A phenylalanine near the N-terminus of the target, a YcfA-like protein from Bacillota, sat where a hydrophobic patch met the exposed backbone at the start of a helix. A 94-residue minibinder was modelled against this site. All structures and binding effects below are computed predictions, plausible but never measured.

Target sequence: MGKFEKLLKRFNQHPVPLDISYQEAARLLLVIGCSMRKRSGSHRVFTYLGYSKLIVLMENENLRPYQVQDIKDLLKYIGIKAR

Starting binder: EKSLKEYQIEFFYLLDDVIDSDDPKLIRKFLKKMFKLMSKMSKKEIEEMANSFVNNGEDLLEGLALRILRKVFKEILKTGNPEEVFKRFIKELQ

A model of the two together, with the target as the first chain:
Amino acid sequence: MGKFEKLLKRFNQHPVPLDISYQEAARLLLVIGCSMRKRSGSHRVFTYLGYSKLIVLMENENLRPYQVQDIKDLLKYIGIKAR
Amino acid sequence: EKSLKEYQIEFFYLLDDVIDSDDPKLIRKFLKKMFKLMSKMSKKEIEEMANSFVNNGEDLLEGLALRILRKVFKEILKTGNPEEVFKRFIKELQ
């Protein structure tokens, strides 16, 4: 099982994980085809072509639960699952 | 007939097999599989995938496999010749 598939499993765990770092989440988003733009302060905005919702992460912070859910929703839209 | 989204999913799984490896044999196999994938794609699709990958933050895409792939994509965008680029990089990893 590759590192990304292990990360996908962490996104789906219950209770919602609090230990997913910005670095590993951003790396995942970029690999699946998101574009990233830097905004004011530590805001990092990720977009995916054809997807209407922006994903906003904070550089150097672990993901909050709503950010975890936002990424799970994008993964569902794309069709990426752990194998 | 596949869409760019479906090609990106295949790319994701190919990369996951090699993402944290420093083994040149595994990276070479990955590049061979990537070449096969890209041979199914249109020129426009190849450019979109390469541009998306090349233009995203370099600090976040660390690792031997990702650094090599970024160089491959940059050369493809520069030359317009994916076949020549893949063959050269595959040979360099022998």
């Amino acid at each position: 099982m590759g590192k990304f598939e292990k990360l996908l499993k962490r996104f789906n765990q219950h209770p919602v994980p609090l230990d997913i770092s910005y670095q590993e989440a951003a790396r995942l988003l970029l690999v699946i085809g998101c574009s990233m733009r830097k905004r004011s302060g530590s805001h990092r905005v990720f977009t995916y072509l054809g997807y209407s919702k922006l994903i906003v992460l904070m550089e150097n912070e672990n993901l909050r639960p709503y950010q975890v859910q936002d990424i799970k929703d994008l993964l569902k839209y794309i069709g990426i699952k752990a194998r | 007939e596949k869409s760019l989204k479906e090609y990106q999913i295949e790319f994701f799984y190919l990369l996951d097999d090699v993402i944290d490896s420093d083994d040149p044999k595994l990276i070479r196999k990955f590049l061979k599989k990537m070449f096969k994938l890209m041979s199914k794609m249109s020129k426009k699709e190849i450019e979109e995938m390469a541009n998306s990958f090349v233009n995203n933050g370099e600090d976040l895409l660390e690792g031997l496999a990702l650094r090599i792939l970024r160089k491959v994509f940059k050369e493809i965008l520069k030359t317009g010749n994916p076949e020549e680029v893949f063959k050269r990089f595959i040979k360099e990893l022998q």

The binder's first helix set F12 among target F4, L8, L28, I32 and I80, while its D16 hydrogen-bonded to the backbone of target K3, F4 and E5. A later binder loop covered target L30. Each step altered the binder that was best so far, called the baseline.

## Step 1: I9L+F11I+I19T

Binder I9 lay against target I78 and I80, F11 grazed target V31, and I19 touched target F4 and R27. The changes were predicted to destabilize the complex. No reliable pose emerged, though polar threonine may have been a poor neighbour for target F4.

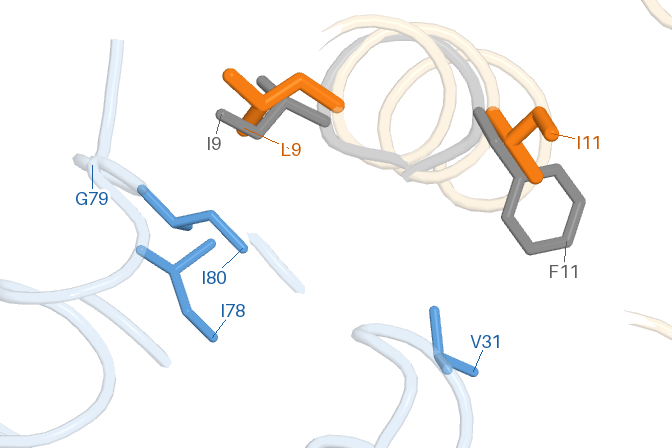
I9L and F11I near target V31, I78 and I80, with old side chains gray, new ones orange and target residues blue. Dashes in these pictures mark polar contacts in a single prediction; a bond that most other predictions lack is treated as absent in the text.

## Step 2: L60G+L61F+L66I

Binder L60 covered target Y22, A26 and L30, L61 also met target L30, and L66 just reached target R27. The prediction was a less stable complex, with no dependable pose. Glycine may have cost nonpolar contact and loosened the loop.

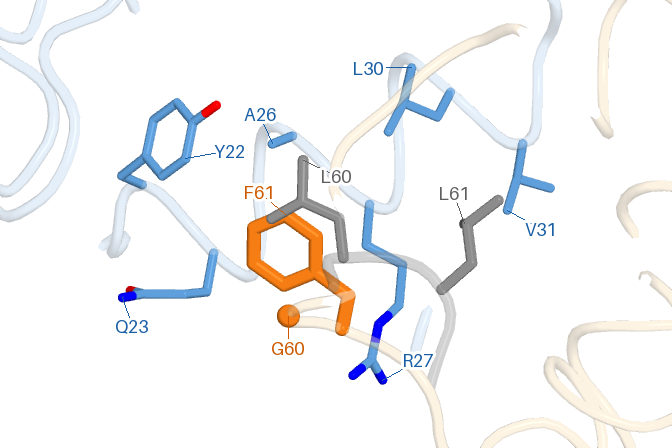
L60G and L61F beside target Y22, A26 and L30.

## Step 3: Q8I+I9K+D20T

Binder Q8 hydrogen-bonded to target Y48, I9 touched target I78 and I80, and D20 formed salt bridges with target K3 and R27. Replacing them was predicted to destabilize the complex. The new contacts were uncertain, but a charge beside the isoleucines and the removal of an acid were plausible costs.

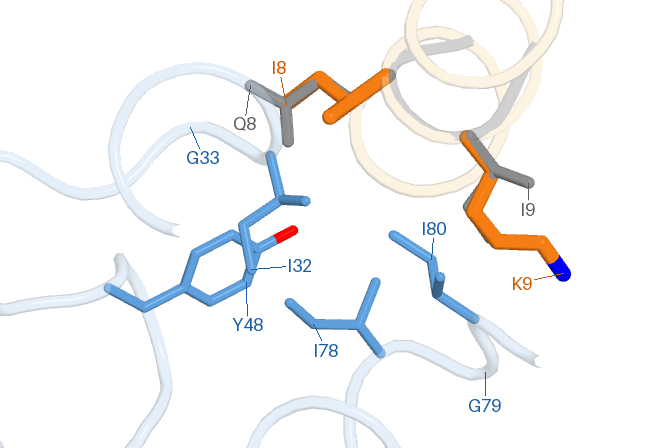
Q8I and I9K near target Y48, I78 and I80.

## Step 4: K5W+Y13E+I19F

Binder K5 and Y13 hydrogen-bonded to the backbones of target Y77 and K81, respectively, and I19 met target F4 and R27. A large destabilization was predicted. The binder could not be placed reliably, perhaps because the new rings crowded both ends of its first helix.

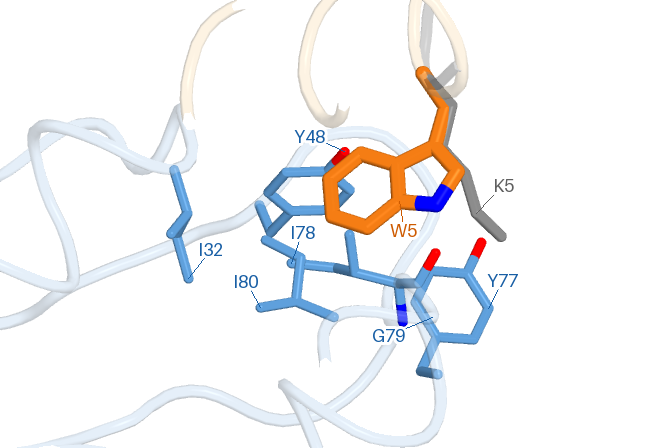
K5W laid onto the earlier design's pose, near target Y48, Y77 and I78.

## Step 5: Q8R+N56A+E62S

Binder Q8 hydrogen-bonded to target Y48, and E62 brushed target R27. Binder N56 touched target L30 and S35 and bonded to the target's M36 backbone. Predicted stability was essentially unchanged, so the baseline stayed. R8 still touched target Y48 and A56 target L30, suggesting that the lost hydrogen bonds mattered little.

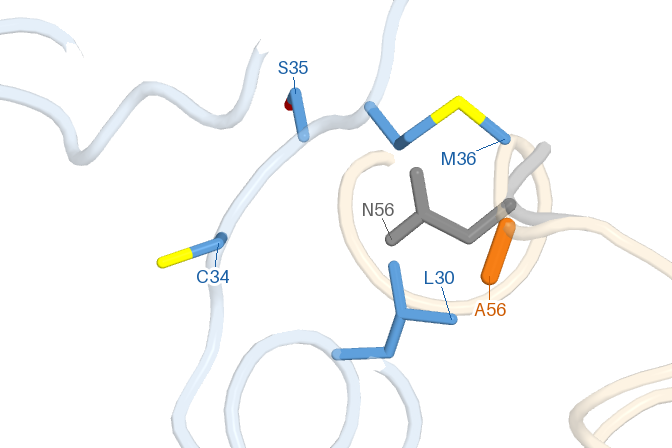
N56A beside target L30, S35 and M36.

## Step 6: Q8R+N56S+E62S

The same binder residues, facing target Y48, L30 and R27, were changed, now with serine at 56. Again the predicted effect was neutral, and nothing was kept. S56 rested on target L30 while R8 only skimmed target I32, G33 and Y48, so both positions seemed tolerant.

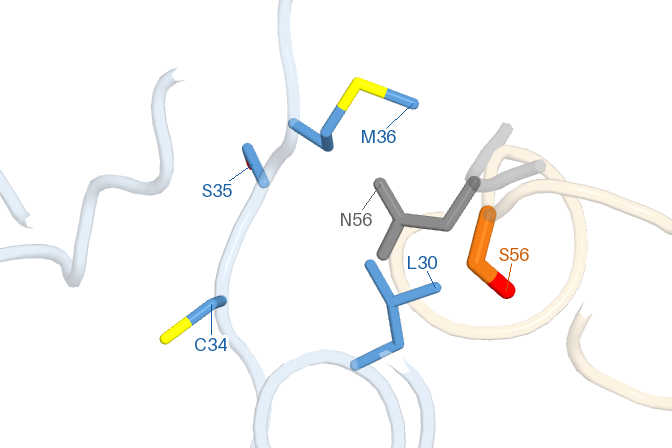
N56S with target L30, S35 and M36.

## Step 7: L15I+D20E+N56S

Binder L15 touched target V31, D20 paired with target K3 and R27, and N56 bonded to the target's M36 backbone. Together the changes were predicted to stabilize the complex, and they entered the baseline.

I15 kept target V31, E20 lay against target K3 without either salt bridge, and S56 kept target L30. Elsewhere, binder E62 gained a salt bridge to target R27, and Q8 settled against target Y48. N56S had been part of a neutral set, hinting that the other changes mattered more, but none was isolated.

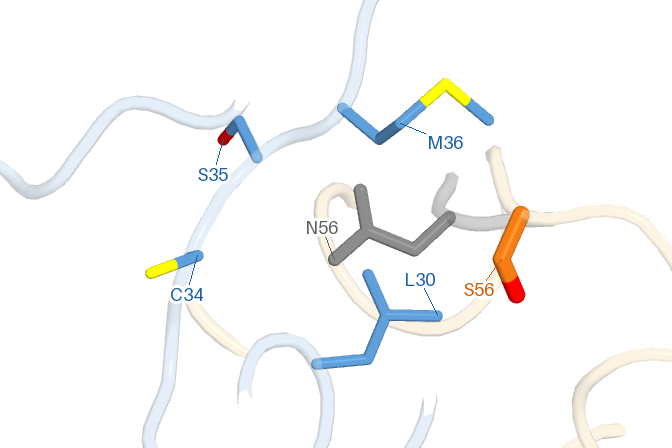
N56S next to target L30, C34, S35 and M36.

## Step 8: F11W+F12Y+I15L

Binder F11 and I15 both touched target V31, and F12 occupied the hydrophobic patch. This set was predicted to destabilize the complex severely and gave no trustworthy pose. Burying a tyrosine hydroxyl was a likely penalty, possibly compounded by the bulk of tryptophan.

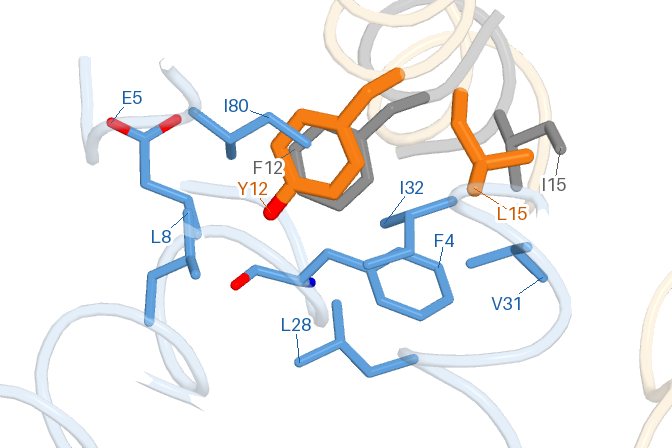
F12Y and I15L among target F4, L8, L28, V31, I32 and I80.

## Step 9: I9V+I19V+E48I

Binder I9 contacted target I78, G79 and I80, I19 met target F4, and E48 hardly reached target L49. The modelled complex became more stable, and all three changes were carried forward.

V9 retained both target isoleucines, V19 touched target K3 and F4, and I48 rested against target L49. The valines preserved branched, nonpolar character at a smaller size, while isoleucine probably suited the target leucine better than glutamate had.

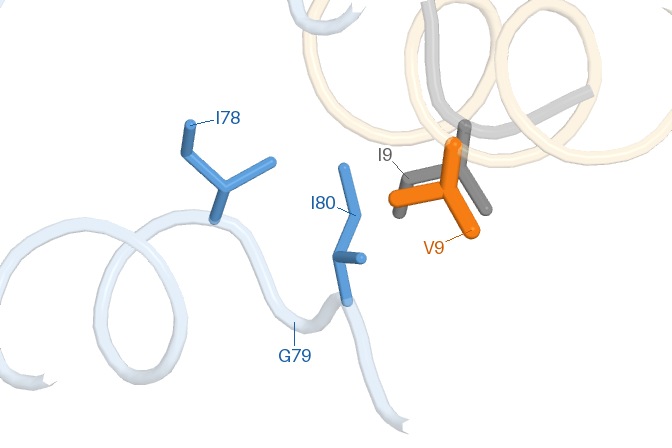
I9V against target I78, G79 and I80.

## Step 10: L26K+A65L

Neither binder L26, in helix 2, nor A65, in helix 4, had lasting contact with the target. The pair was predicted to stabilize the complex and joined the baseline.

The new side chains made no steady target contact either. However, binder F12 gained target V31, L66 gained target R27, and D17 came near the like charge of target E5. An indirect shift in helix packing was possible, but the contacts did not establish a cause.

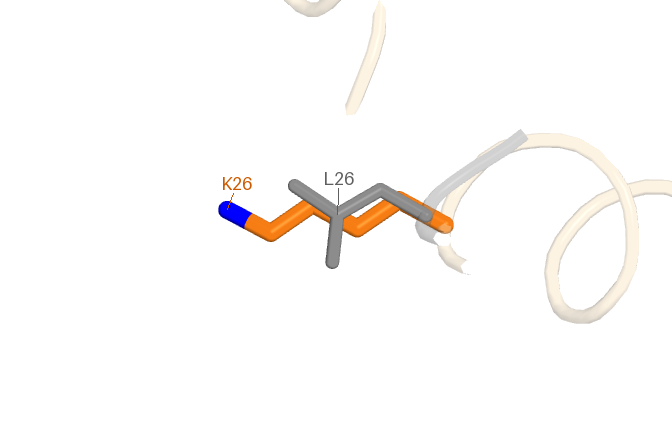
L26K, with no target residue close enough to draw.

## Step 11: K5R+Y13R+E20D

Binder K5 lay along target Y48, Y77 and I78, Y13 touched target E5 and R83, and E20 bonded to the target's K3 backbone. Strong destabilization was predicted.

R5 reproduced the lysine's contacts, while R13 and D20 formed salt bridges with target E5 and K3, respectively. Yet R13 also sat beside the positive target R83, binder V9 lost target I78, and E62 no longer lay against target R27. Repulsion and lost packing may have outweighed the new ion pairs.

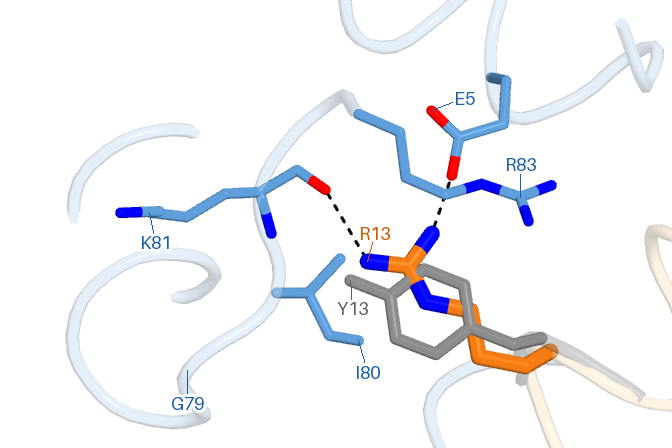
Y13R near target E5, K81 and R83.

## Step 12: Y13S+E62P+L66I

Binder Y13 touched target E5 and R83, while E62 and L66 held target R27 through charge and packing. The changes were predicted to destabilize the complex greatly, leaving its geometry unresolved. Serine probably lacked the reach of tyrosine, and proline could not supply the salt bridge.

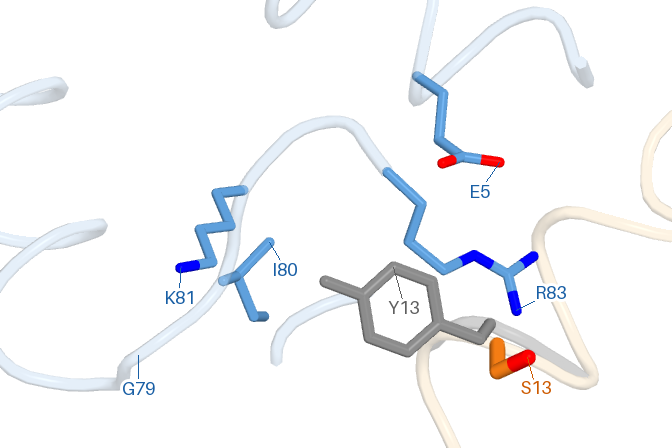
Y13S laid onto the earlier design's pose, near target E5, K81 and R83.

## Step 13: K5P+F12Y

Binder K5 bonded to the target's Y77 backbone, and F12 filled the patch around target F4 and L8. Predicted stability fell sharply. P5 merely grazed target Y48, Y12 lost target L8, and binder V9 lost target I78. Proline may have disturbed the helix, and the hydroxyl again seemed ill suited to nonpolar surroundings.

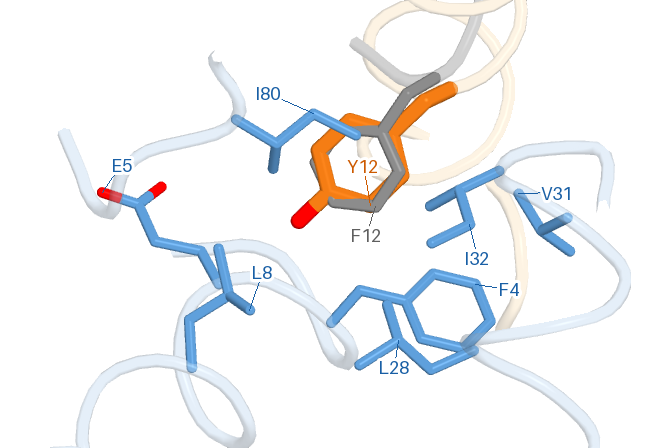
F12Y among target F4, L8, L28, I32 and I80.

## Step 14: Q8R+Y13R

Binder Q8 hydrogen-bonded to target Y48, and Y13 to the target's K81 backbone. The two arginines were predicted to destabilize the complex substantially. R8 bonded to the target's G33 backbone instead, and R13 again paired with target E5 while sitting close to target R83. Q8R had appeared in neutral sets on the starting binder, so suspicion fell mainly on Y13R.

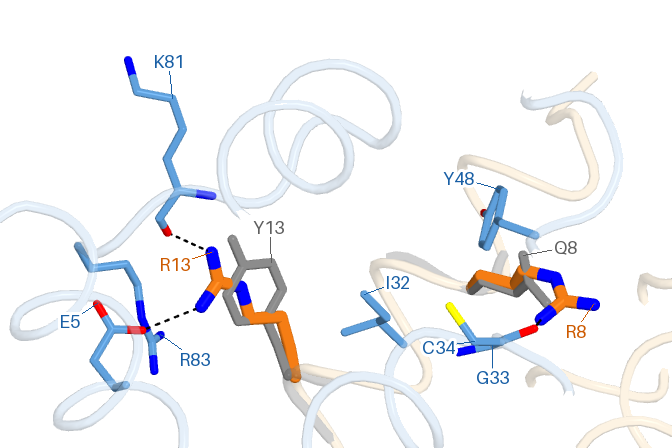
Q8R and Y13R with target E5, G33, Y48 and R83.

## Step 15: I15L+L60R

Binder I15 touched target V31, and L60 lay on target Q23 and A26, with a backbone hydrogen bond to target R27. The complex came out far less stable in the prediction. L15 kept target V31, but R60 traded the leucine's contacts for a salt bridge with target E59. That pairing, and new contacts from binder E20 and S52, apparently failed to compensate.

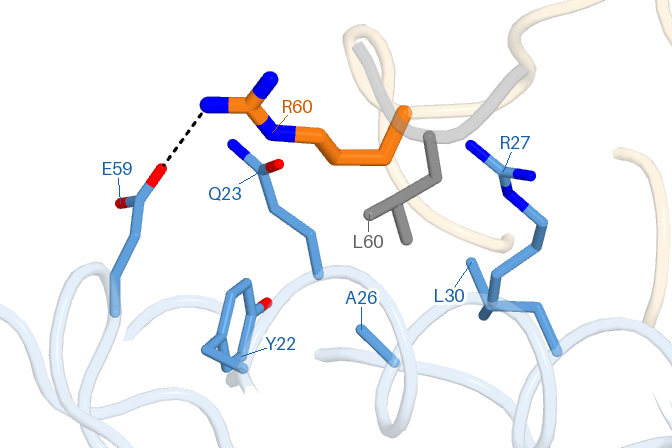
L60R near target Q23, A26, R27 and E59.

## Step 16: F12H+Y13D+D59A

Binder F12 sat in the hydrophobic patch, Y13 touched target E5 and R83, and D59 lay near the like-charged target E59. Heavy destabilization was predicted, without a credible pose. Any relief from removing the acid at 59 was presumably overwhelmed by a polar ring in the patch and a new acid near target E5.

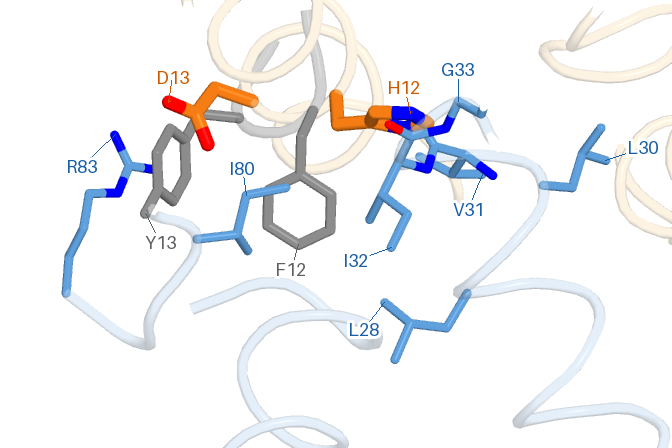
F12H and Y13D laid onto the earlier design's pose, with target L28, I32, I80 and R83.

## Step 17: K5Y+Q8I+D16F

Binder K5 and Q8 hydrogen-bonded to target Y77 and Y48, and D16 to the backbone of target K3, F4 and E5. These changes were predicted to destabilize the complex strongly. The pose was uncertain, but aspartate can cap the free amide groups at the start of a helix and phenylalanine cannot, which probably contributed.

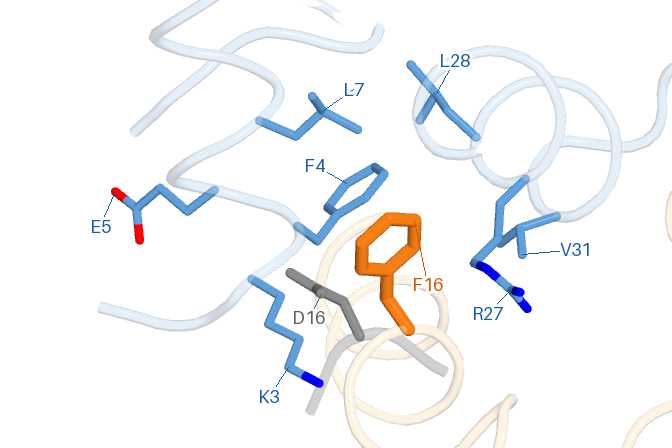
D16F beside target K3, F4 and E5.

## Step 18: F12I+F53W+L60W

Binder F12 filled the patch, F53 touched target L30, and L60 met target Q23 and A26. A large loss of stability was predicted, with no settled binding arrangement. All three positions stayed hydrophobic, so a mismatch of shape was the likelier explanation.

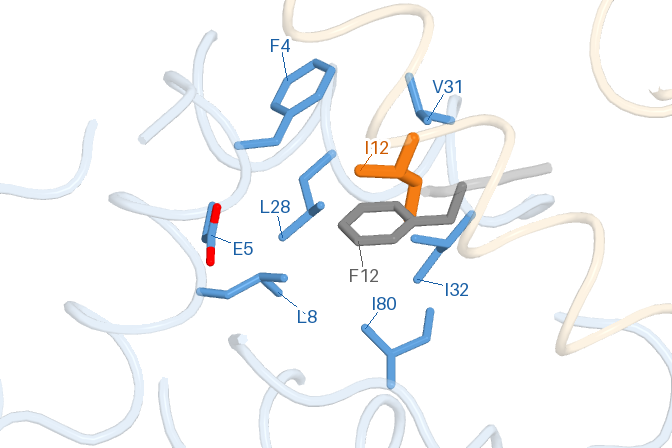
F12I among target F4, L8, L28, I32 and I80.

## The resulting design

The baseline from step 10 was the best overall. It carried I9V+L15I+I19V+D20E+L26K+E48I+N56S+A65L and was predicted to form a far more stable complex than the starting binder.

Final binder: EKSLKEYQVEFFYLIDDVVESDDPKKIRKFLKKMFKLMSKMSKKEIEIMANSFVNSGEDLLEGLLLRILRKVFKEILKTGNPEEVFKRFIKELQ

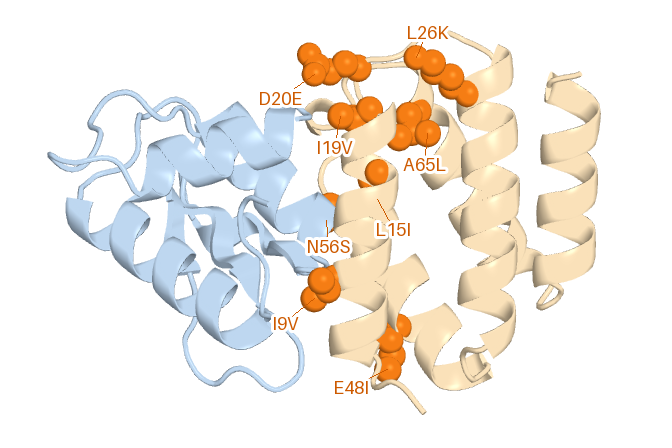
The whole final complex, with the target pale blue, the binder pale orange and side chains that differ from the start as orange spheres.

## What the target wanted

The predictions favored a binder helix with phenylalanine at 12 in the hydrophobic patch, aspartate at 16 capping the target's first helix, and tyrosine at 13 reaching the target's K81 backbone. Compact, branched nonpolar residues suited binder positions 9, 15 and 19, while K5, Q8 and E20 supplied hydrogen bonds at the edges.

Beyond that helix, the favored binder set I48 against target L49, F53 against target L30, and L60 against target Q23 and A26, with E62 and L66 holding target R27. Position 56 tolerated small side chains, and K26 with L65 appeared to help indirectly.

The predictions disfavored sets that made binder position 12 polar or non-aromatic, put a charged or short residue at 13, removed the cap at 16, or replaced K5 or L60. Extra salt bridges did not rescue variants that lost packing. Because every step combined changes, these preferences for individual positions remained inferences.